# Mutating a minibinder against phosphopantetheine adenylyltransferase

The target is phosphopantetheine adenylyltransferase from the Terrabacteria group.

Target sequence: MTERIALFPGSFDPFTKGHLDTVERASRLFDRVIIAVMTNAAKKPLFDGPTKVALIETVIADLDNVSVVAQPKTLTANFAQAVGARYLIRGIRNANDFEYERDIAALNQTQDAQLETVLLLAKQEFSFISSSMVKEIAAFGGQVDQLVPPAVAVALQEKLKHGRD

Starting binder sequence: SEMEELKELLRELAREGVITEEEAERDIRKLEAGLNGSEEEKEEARKVIMMILRLFWGLSHDEAEEYARRVV

A model of the two together, with the target as the first chain:
């Protein structure tokens, strides 16, 4: 029986309480969970890749079987294979998310028939959280403490105080 | 540019066998038509962009849609 390793990919700009909930639940289902941070997906990310990795490392410090890495520009299915992950974790909030993830799972399987996509239903309290919403609220000076982990909230306040790089 | 990078990723998808070369060329044309196109043409381009982002970076629906709206 091989170790069950799951990959949780995303931009995480920023990492939210919704993302954290998904990771915590996945950590109880798999032997290991690898958070794969996509870097440089947007022209002007809120946080650069090393900063996102460092923030997430702080947030997951108490989860012994969770790690975070920067994902290079490669197909997600190829990266999963490279790190030994046979599972992709996706959080879904509604029917539109489900249809979207179903279609992509089929495409990923054309690259690796053994790659299984596991969909976790977002808890209702997190179903309205997105990185875009966090960015908008923070940009208008709103409170984000209920939307993101504390380390991320601090980093957001510091980023907006000093402006964007 | 972001548009040129997306076109190159479509060509890479064809080289990897995820789509055919004919499909890649069709999708490139959809991307180009979405620039300054009708809302229908922009929506078709966004679908192509979202497919690319999900396959290469594993973005969620929201993340992919946010990026796609910024491009077209």
């Amino acid at each position: 029986m091989t170790e069950r390793i799951a990959l949780f990919p995303g931009s995480f700009d920023p990492f939210t309480k919704g993302h954290l909930d998904t990771v915590e639940r996945a950590s109880r289902l798999f032997d290991r969970v690898i958070i794969a941070v996509m870097t440089n997906a947007a022209k002007k990310p809120l946080f650069d890749g090393p900063t996102k990795v460092a923030l997430i490392e702080t947030v997951i410090a108490d989860l012994d079987n969770v790690s975070v890495v920067a994902q290079p520009k490669t197909l997600t299915a190829n990266f999963a294979q490279a790190v030994g992950a046979r599972y992709l974790i996706r959080g879904i909030r509604n029917a539109n998310d489900f249809e979207y993830e179903r279609d992509i799972a089929a495409l990923n399987q054309t690259q690796d028939a053994q790659l299984e996509t596991v969909l976790l239903l977002a808890k209702q309290e997190f179903s309205f959280i997105s990185s875009s919403m966090v960015k908008e609220i923070a940009a208008f000076g709103g409170q984000v403490d209920q939307l993101v982990p504390p380390a991320v909230a601090v980093a957001l306040q510091e980023k907006l105080k000093h402006g964007r790089d | 540019s972001e548009m040129e990078e997306l076109k190159e990723l479509l060509r890479e998808l064809a080289r990897e066998g995820v789509i055919t070369e004919e499909e890649a060329e069709r999708d490139i044309r959809k991307l180009e038509a979405g620039l300054n196109g009708s809302e229908e043409e922009k929506e078709e381009a966004r679908k192509v962009i979202m497919m690319i982002l999900r396959l290469f970076w594993g973005l969620s629906h929201d993340e992919a849609e946010e990026y796609a709206r910024r491009v077209v």

All structures and outcomes here come from computed models of the complex, not from measurements.

## Round 1: E5N and E63L

Problem: Binder E5, in helix 1, has no steady target contact, while E63, in helix 4, hydrogen-bonds to target S11. Would E5N with E63L be a gain or a loss for binding?

Solution: A large predicted loss, so the starting design stays. The binder can no longer be placed reliably. Removing the acidic side chain at 63 may be responsible, but neither mutation is tested alone.

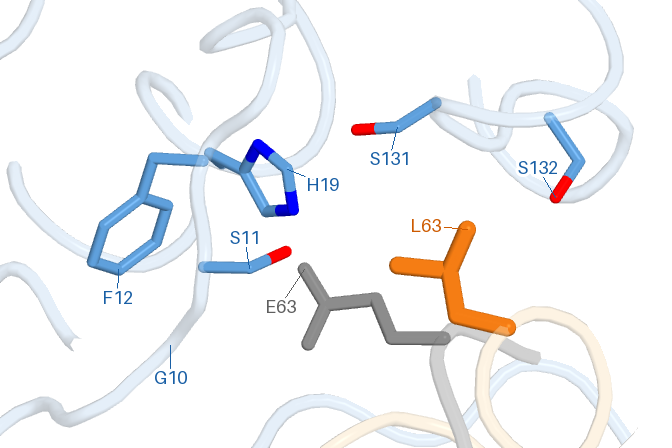
E63L near target S11, S131 and S132, with the old side chain gray, the new one orange and target residues blue. These views use one predicted model apiece and draw its polar contacts as dashes; the text follows the consensus of the predictions, so the two can differ.

## Round 2: D62A

Problem: Binder D62, in helix 4, forms a salt bridge with target R93 but lies near the like-charged target D97. Would D62A make a stronger or a weaker candidate?

Solution: Neither; it is predicted to be equivalent and is not kept. Alanine only grazes R93. Losing an attraction and a repulsion together may even out.

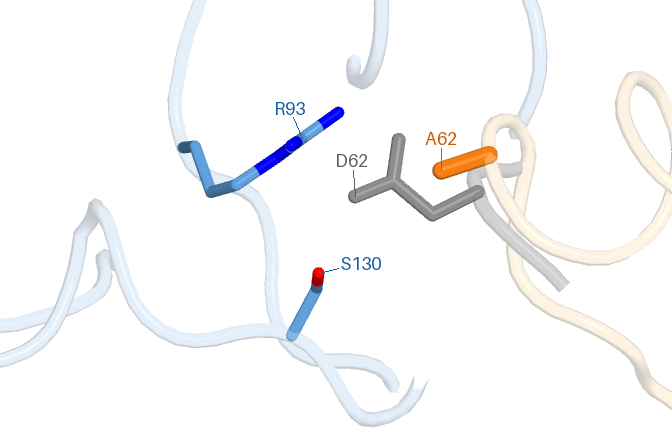
D62A beside target R93 and S130.

## Round 3: L55T and E63R

Problem: Binder L55, in helix 3, rests against target L107 and makes backbone hydrogen bonds to target T76. Binder E63 bonds to target S11. Can I order L55T with E63R without losing binding?

Solution: No, predicted binding drops, and both are discarded. No dependable binding position emerges. A smaller, more polar residue at 55 or the charge reversal at 63 could be the cause.

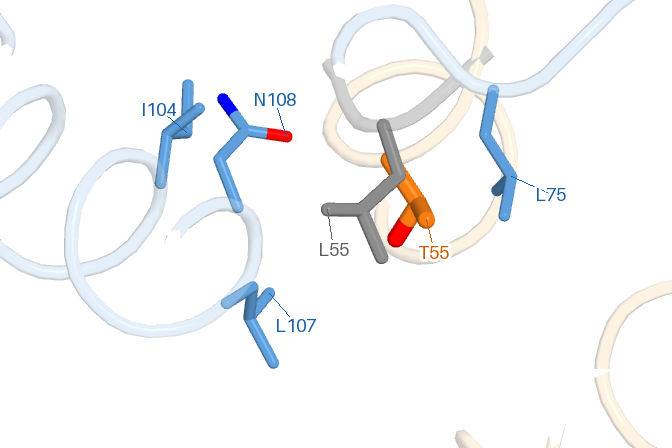
L55T among target L75, I104, L107 and N108.

## Round 4: L13F and R54Q

Problem: Binder L13, in helix 1, brushes target L75. Binder R54, in helix 3, lies against target Y100 and I104 and forms a salt bridge with E101. Would L13F with R54Q be a gain or a loss?

Solution: Neither one, as modelled, so neither is kept. F13 packs against L75, while Q54 retains the packing and hydrogen-bonds to target R90 and E101. These contacts may compensate for the salt bridge.

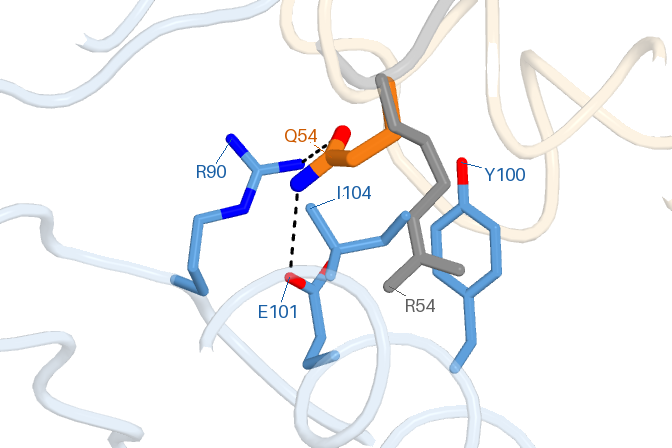
R54Q with target R90, Y100, E101 and I104.

## Round 5: M50Y and R54Y

Problem: Binder M50, in helix 3, leans on target Y100, as does binder R54. Would the M50Y and R54Y variant be stronger or weaker?

Solution: It seems equivalent in the prediction and is set aside. Both tyrosines touch Y100, and Y54 also meets target I104 and hydrogen-bonds to N108. Losing the salt bridge to target E101 and a bond to T76 may offset this.

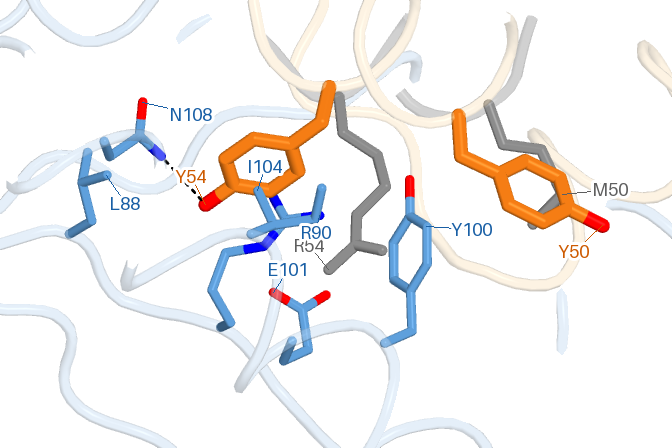
R54Y and M50Y near target Y100, I104 and N108.

## Round 6: R54V and E66L

Problem: Binder R54 pairs with target E101, and binder E66, in helix 4, hydrogen-bonds to target S132. Can I order R54V with E66L without losing binding?

Solution: Yes, predicted binding holds steady, though the pair is not adopted. V54 still contacts target Y100 and I104, while L66 hardly reaches S132. Neither polar interaction appears essential.

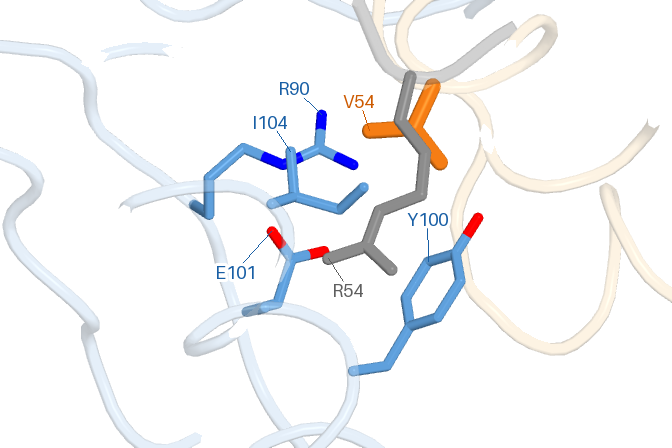
R54V beside target Y100, E101 and I104.

## Round 7: G58W and L59D

Problem: In the binder loop after helix 3, the backbones of G58 and L59 hydrogen-bond to target R90, and L59 touches target S11. Would G58W with L59D be a gain or a loss?

Solution: Neither, by prediction, so the starting design stays. W58 lodges against target P9, T76, L88, R90 and I104, while D59 bonds to target S11 and forms a salt bridge with K43. The binder shifts, however, and lost contacts with target E101, L107 and Q111 may cancel the gains.

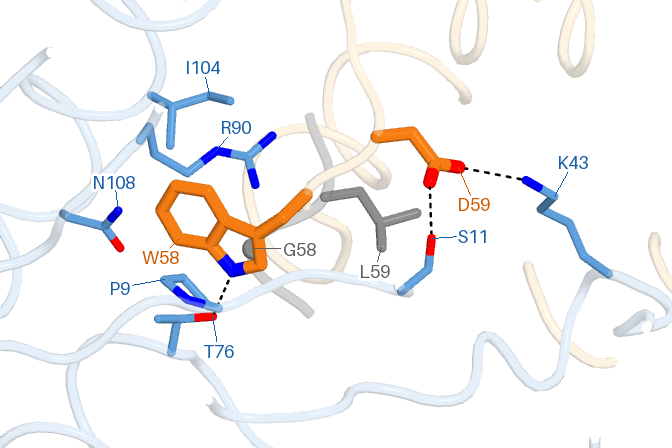
G58W and L59D with target P9, S11, K43, T76 and R90.

## Round 8: F56S

Problem: Binder F56, in helix 3, sits against target T74 and L75. Would F56S make a stronger or a weaker candidate?

Solution: Weaker, the model suggests, so F56 stays. The binder's placement becomes uncertain. Serine is probably too small and polar to replace the ring's packing.

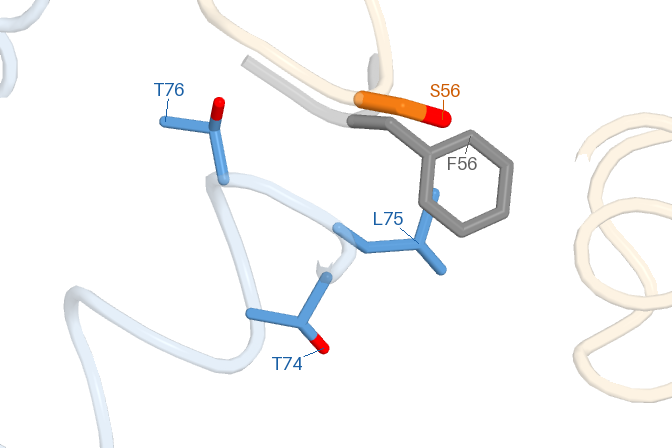
F56S near target T74, L75 and T76.

## Round 9: F56M

Problem: F56M puts a flexible hydrophobic chain in place of the binder ring touching target T74 and L75. Can I order it without losing binding?

Solution: No, binding is expected to drop, and F56 stays. Again there is no trustworthy docking. The ring's shape probably matters as well as its hydrophobicity.

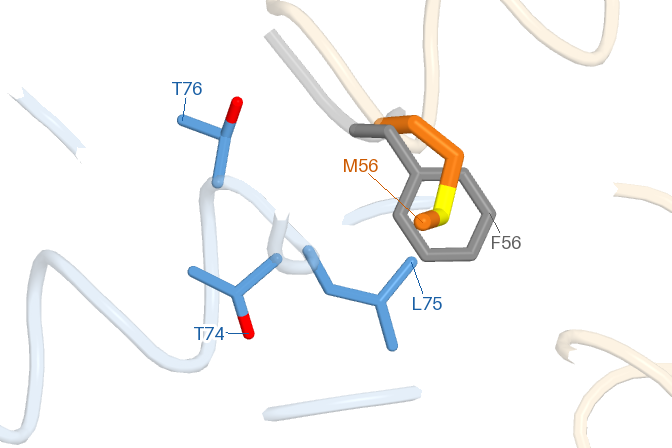
F56M near target T74, L75 and T76.

## Round 10: M50L

Problem: Binder M50 rests on target Y100. Would M50L be a gain or a loss?

Solution: Neither one is predicted, and M50 remains. Leucine contacts Y100 as methionine and tyrosine do, suggesting that various sizeable side chains suit this aromatic surface.

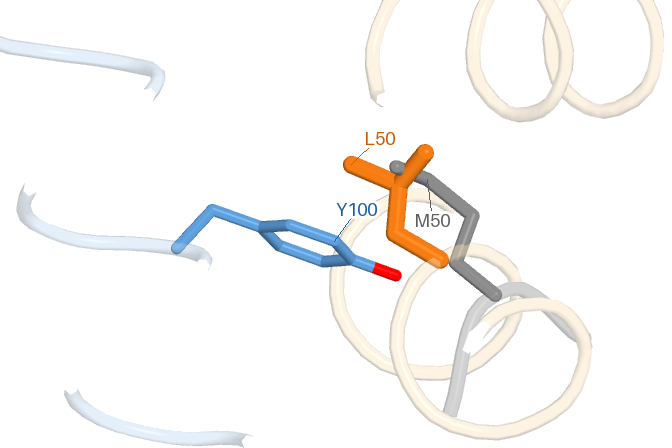
M50L beside target Y100.

## Round 11: E2S and A64Q

Problem: Binder E2, in helix 1, makes no lasting target contact, and A64, in helix 4, just reaches target Y100. Would the E2S and A64Q variant be stronger or weaker?

Solution: Weaker, as computed, and it is dropped. The complex is too uncertain for contacts to explain why. Glutamine might crowd position 64, though E2S could also contribute.

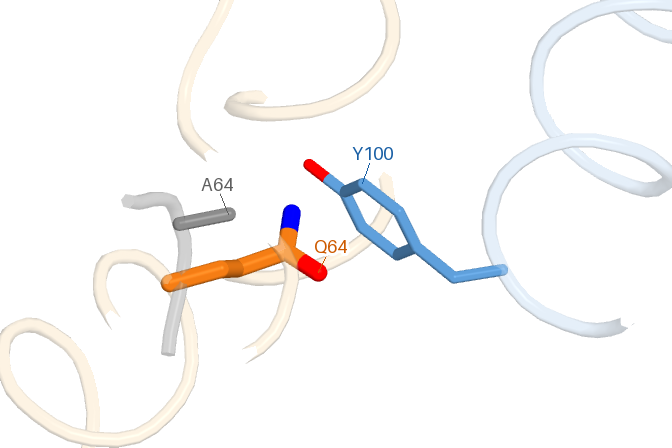
A64Q beside target Y100.

## Round 12: L53Q and W57F

Problem: In binder helix 3, L53 has no steady target contact and W57 lies against target M38. Can I order L53Q with W57F without losing binding?

Solution: Yes, predicted binding improves, making this the best design so far. F57 meets target N40, A41 and A42, Q53 finds no steady partner, and binder L55 loses its bonds to target T76. The smaller ring may fit better, but the credit cannot be divided between the mutations.

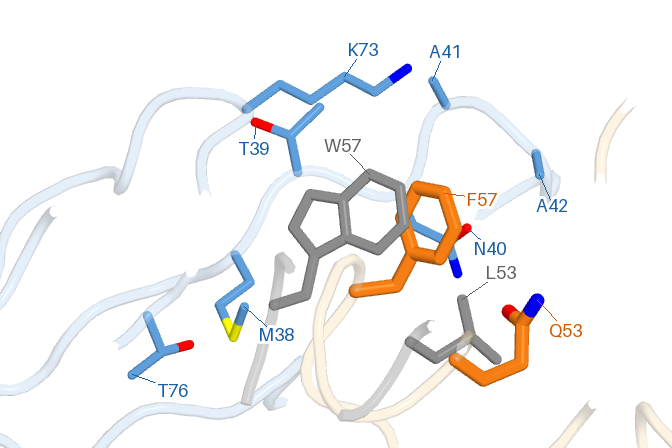
W57F and L53Q with target M38, N40, A41 and A42.

## Round 13: L13F and L55F

Problem: Binder L13 now packs against target L75, and binder L55 against target I104. Would L13F with L55F be a gain or a loss?

Solution: A predicted loss, so both are dropped. F13 retains L75 and F55 spreads across target I104, L107 and N108, but binder V18 and R54 lose target L107 and E101, respectively. Since L13F is tolerated within round 4's pair, bulk at 55 is the likelier cause.

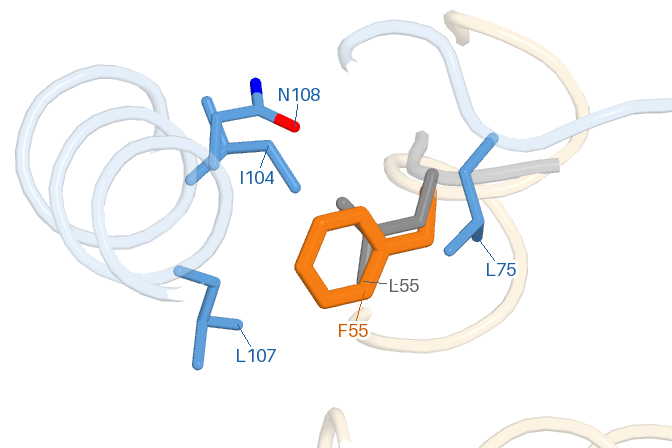
L55F among target L75, I104, L107 and N108.

## Round 14: I19W and M51I

Problem: Binder I19, in a loop, has no regular target contact, while M51, in helix 3, touches target L107. Would the I19W and M51I variant be stronger or weaker?

Solution: Neither; it is modelled as equivalent and is not kept. W19 takes over L107 and I51 meets target I104, apparently trading one hydrophobic arrangement for another.

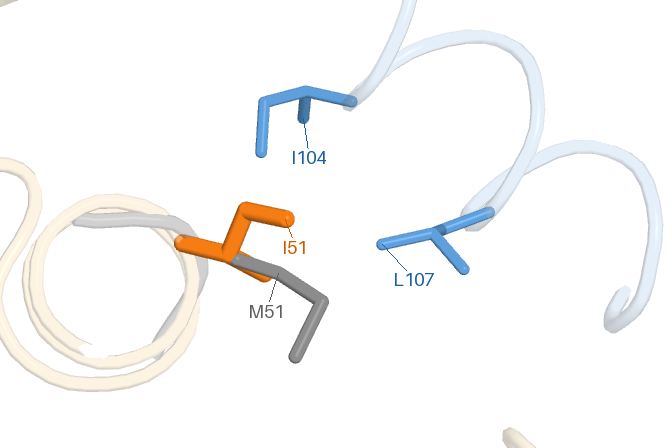
M51I near target I104 and L107.

## Round 15: L59D

Problem: The backbone of binder loop residue L59 now hydrogen-bonds to target Y100. Can I order L59D alone without losing binding?

Solution: Yes, binding is expected to improve, and L59D joins the best design so far. Aspartate forms a salt bridge with target K43, while its backbone bonds to target R90 and Y100. The charge pairing probably helps, and G58W may have masked that benefit in round 7.

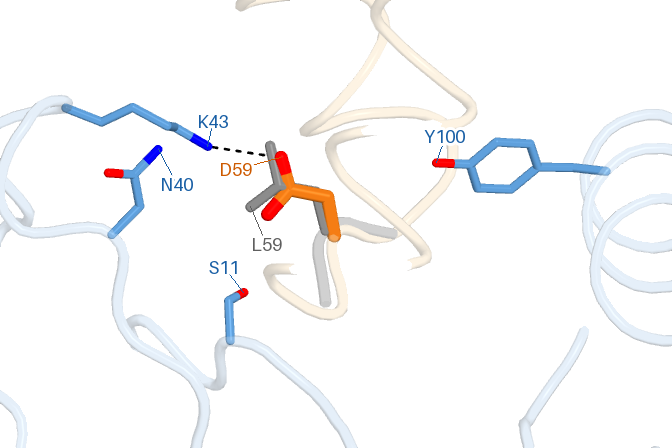
L59D with target S11, N40, K43 and Y100.

## Round 16: L9Y and G58I

Problem: Binder L9, in helix 1, skims target K73, and binder G58 makes a backbone hydrogen bond to target R90. Would L9Y with G58I be a gain or a loss?

Solution: A loss in the model, so neither is kept. Y9 reaches target A41 and K73, and I58 presses against target P9, T76, R90 and I104. Yet the binder moves, giving up contacts with target L75, L107 and Q111. As with G58W, bulk at 58 may displace it.

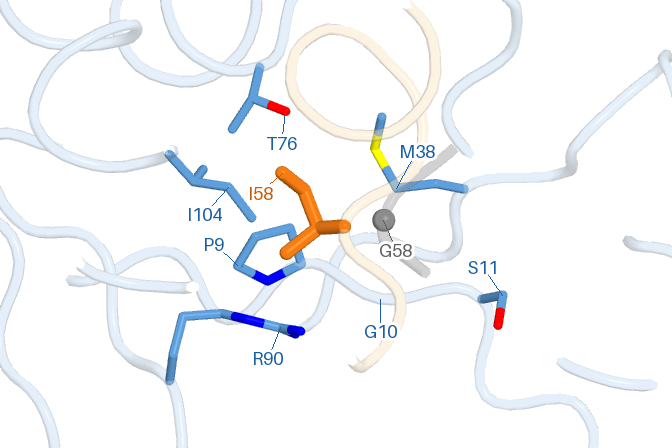
G58I among target P9, T76, R90 and I104.

## Round 17: R54G and H61V

Problem: Binder R54 touches target Y100 and I104 and pairs with E101, but also lies against the positive target R90. Binder H61, in helix 4, contacts target N96 and Y100. Would the R54G and H61V variant be stronger or weaker?

Solution: Much stronger, by prediction, and both are kept. The G54 backbone bonds to Y100, V61 rests on target D97 and Y100, and binder L55 regains its bonds to target T76. Relieving repulsion is probably not the whole story, since variants with glutamine, tyrosine or valine at 54 show no gain. Smaller residues at both positions may let the binder settle closer.

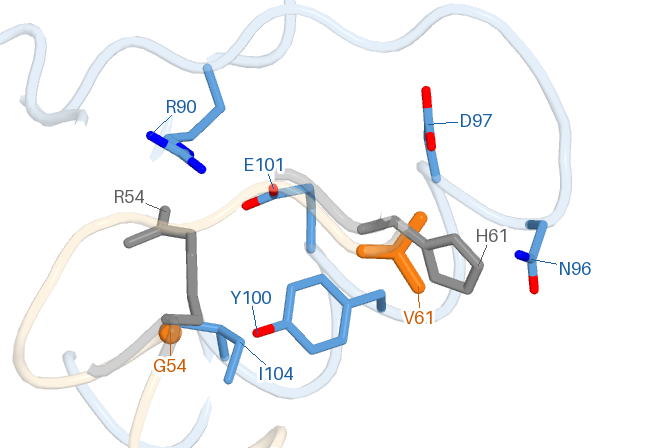
R54G and H61V with target R90, N96, D97, Y100 and E101.

## What this target wants from a binder

The best design overall carries L53Q, R54G, W57F, L59D and H61V, and is predicted to bind far better than the start.

Final sequence: SEMEELKELLRELAREGVITEEEAERDIRKLEAGLNGSEEEKEEARKVIMMIQGLFFGDSVDEAEEYARRVV

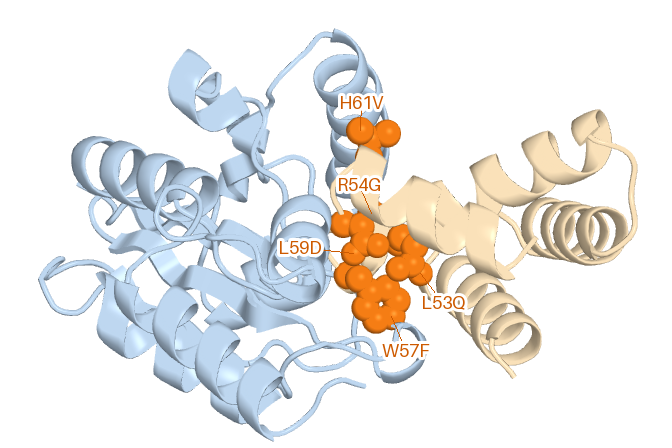
The final complex, with the target pale blue, the binder pale orange and the changed side chains as orange spheres.

The predictions favor an interface built on binder helix 3 and the following loop. Hydrophobic M50 covers target Y100, with leucine equally acceptable, while binder M51 and L55 cover target L107. Phenylalanine suits position 56, against target T74 and L75, and position 57, against target M38 and N40. Backbone hydrogen bonds reach target T76, R90 and Y100, and aspartate at 59 complements target K43.

They also favor compact residues: glycine at 54 and 58, and valine at 61. Only L59D is shown to help alone; the other gains come in pairs.

The models argue against replacing F56 and, less directly because those mutations are paired, against adding bulk at 58 or 64 or replacing L55 or E63. Extra contacts bring no predicted gain here when they move the binder away from those it already has.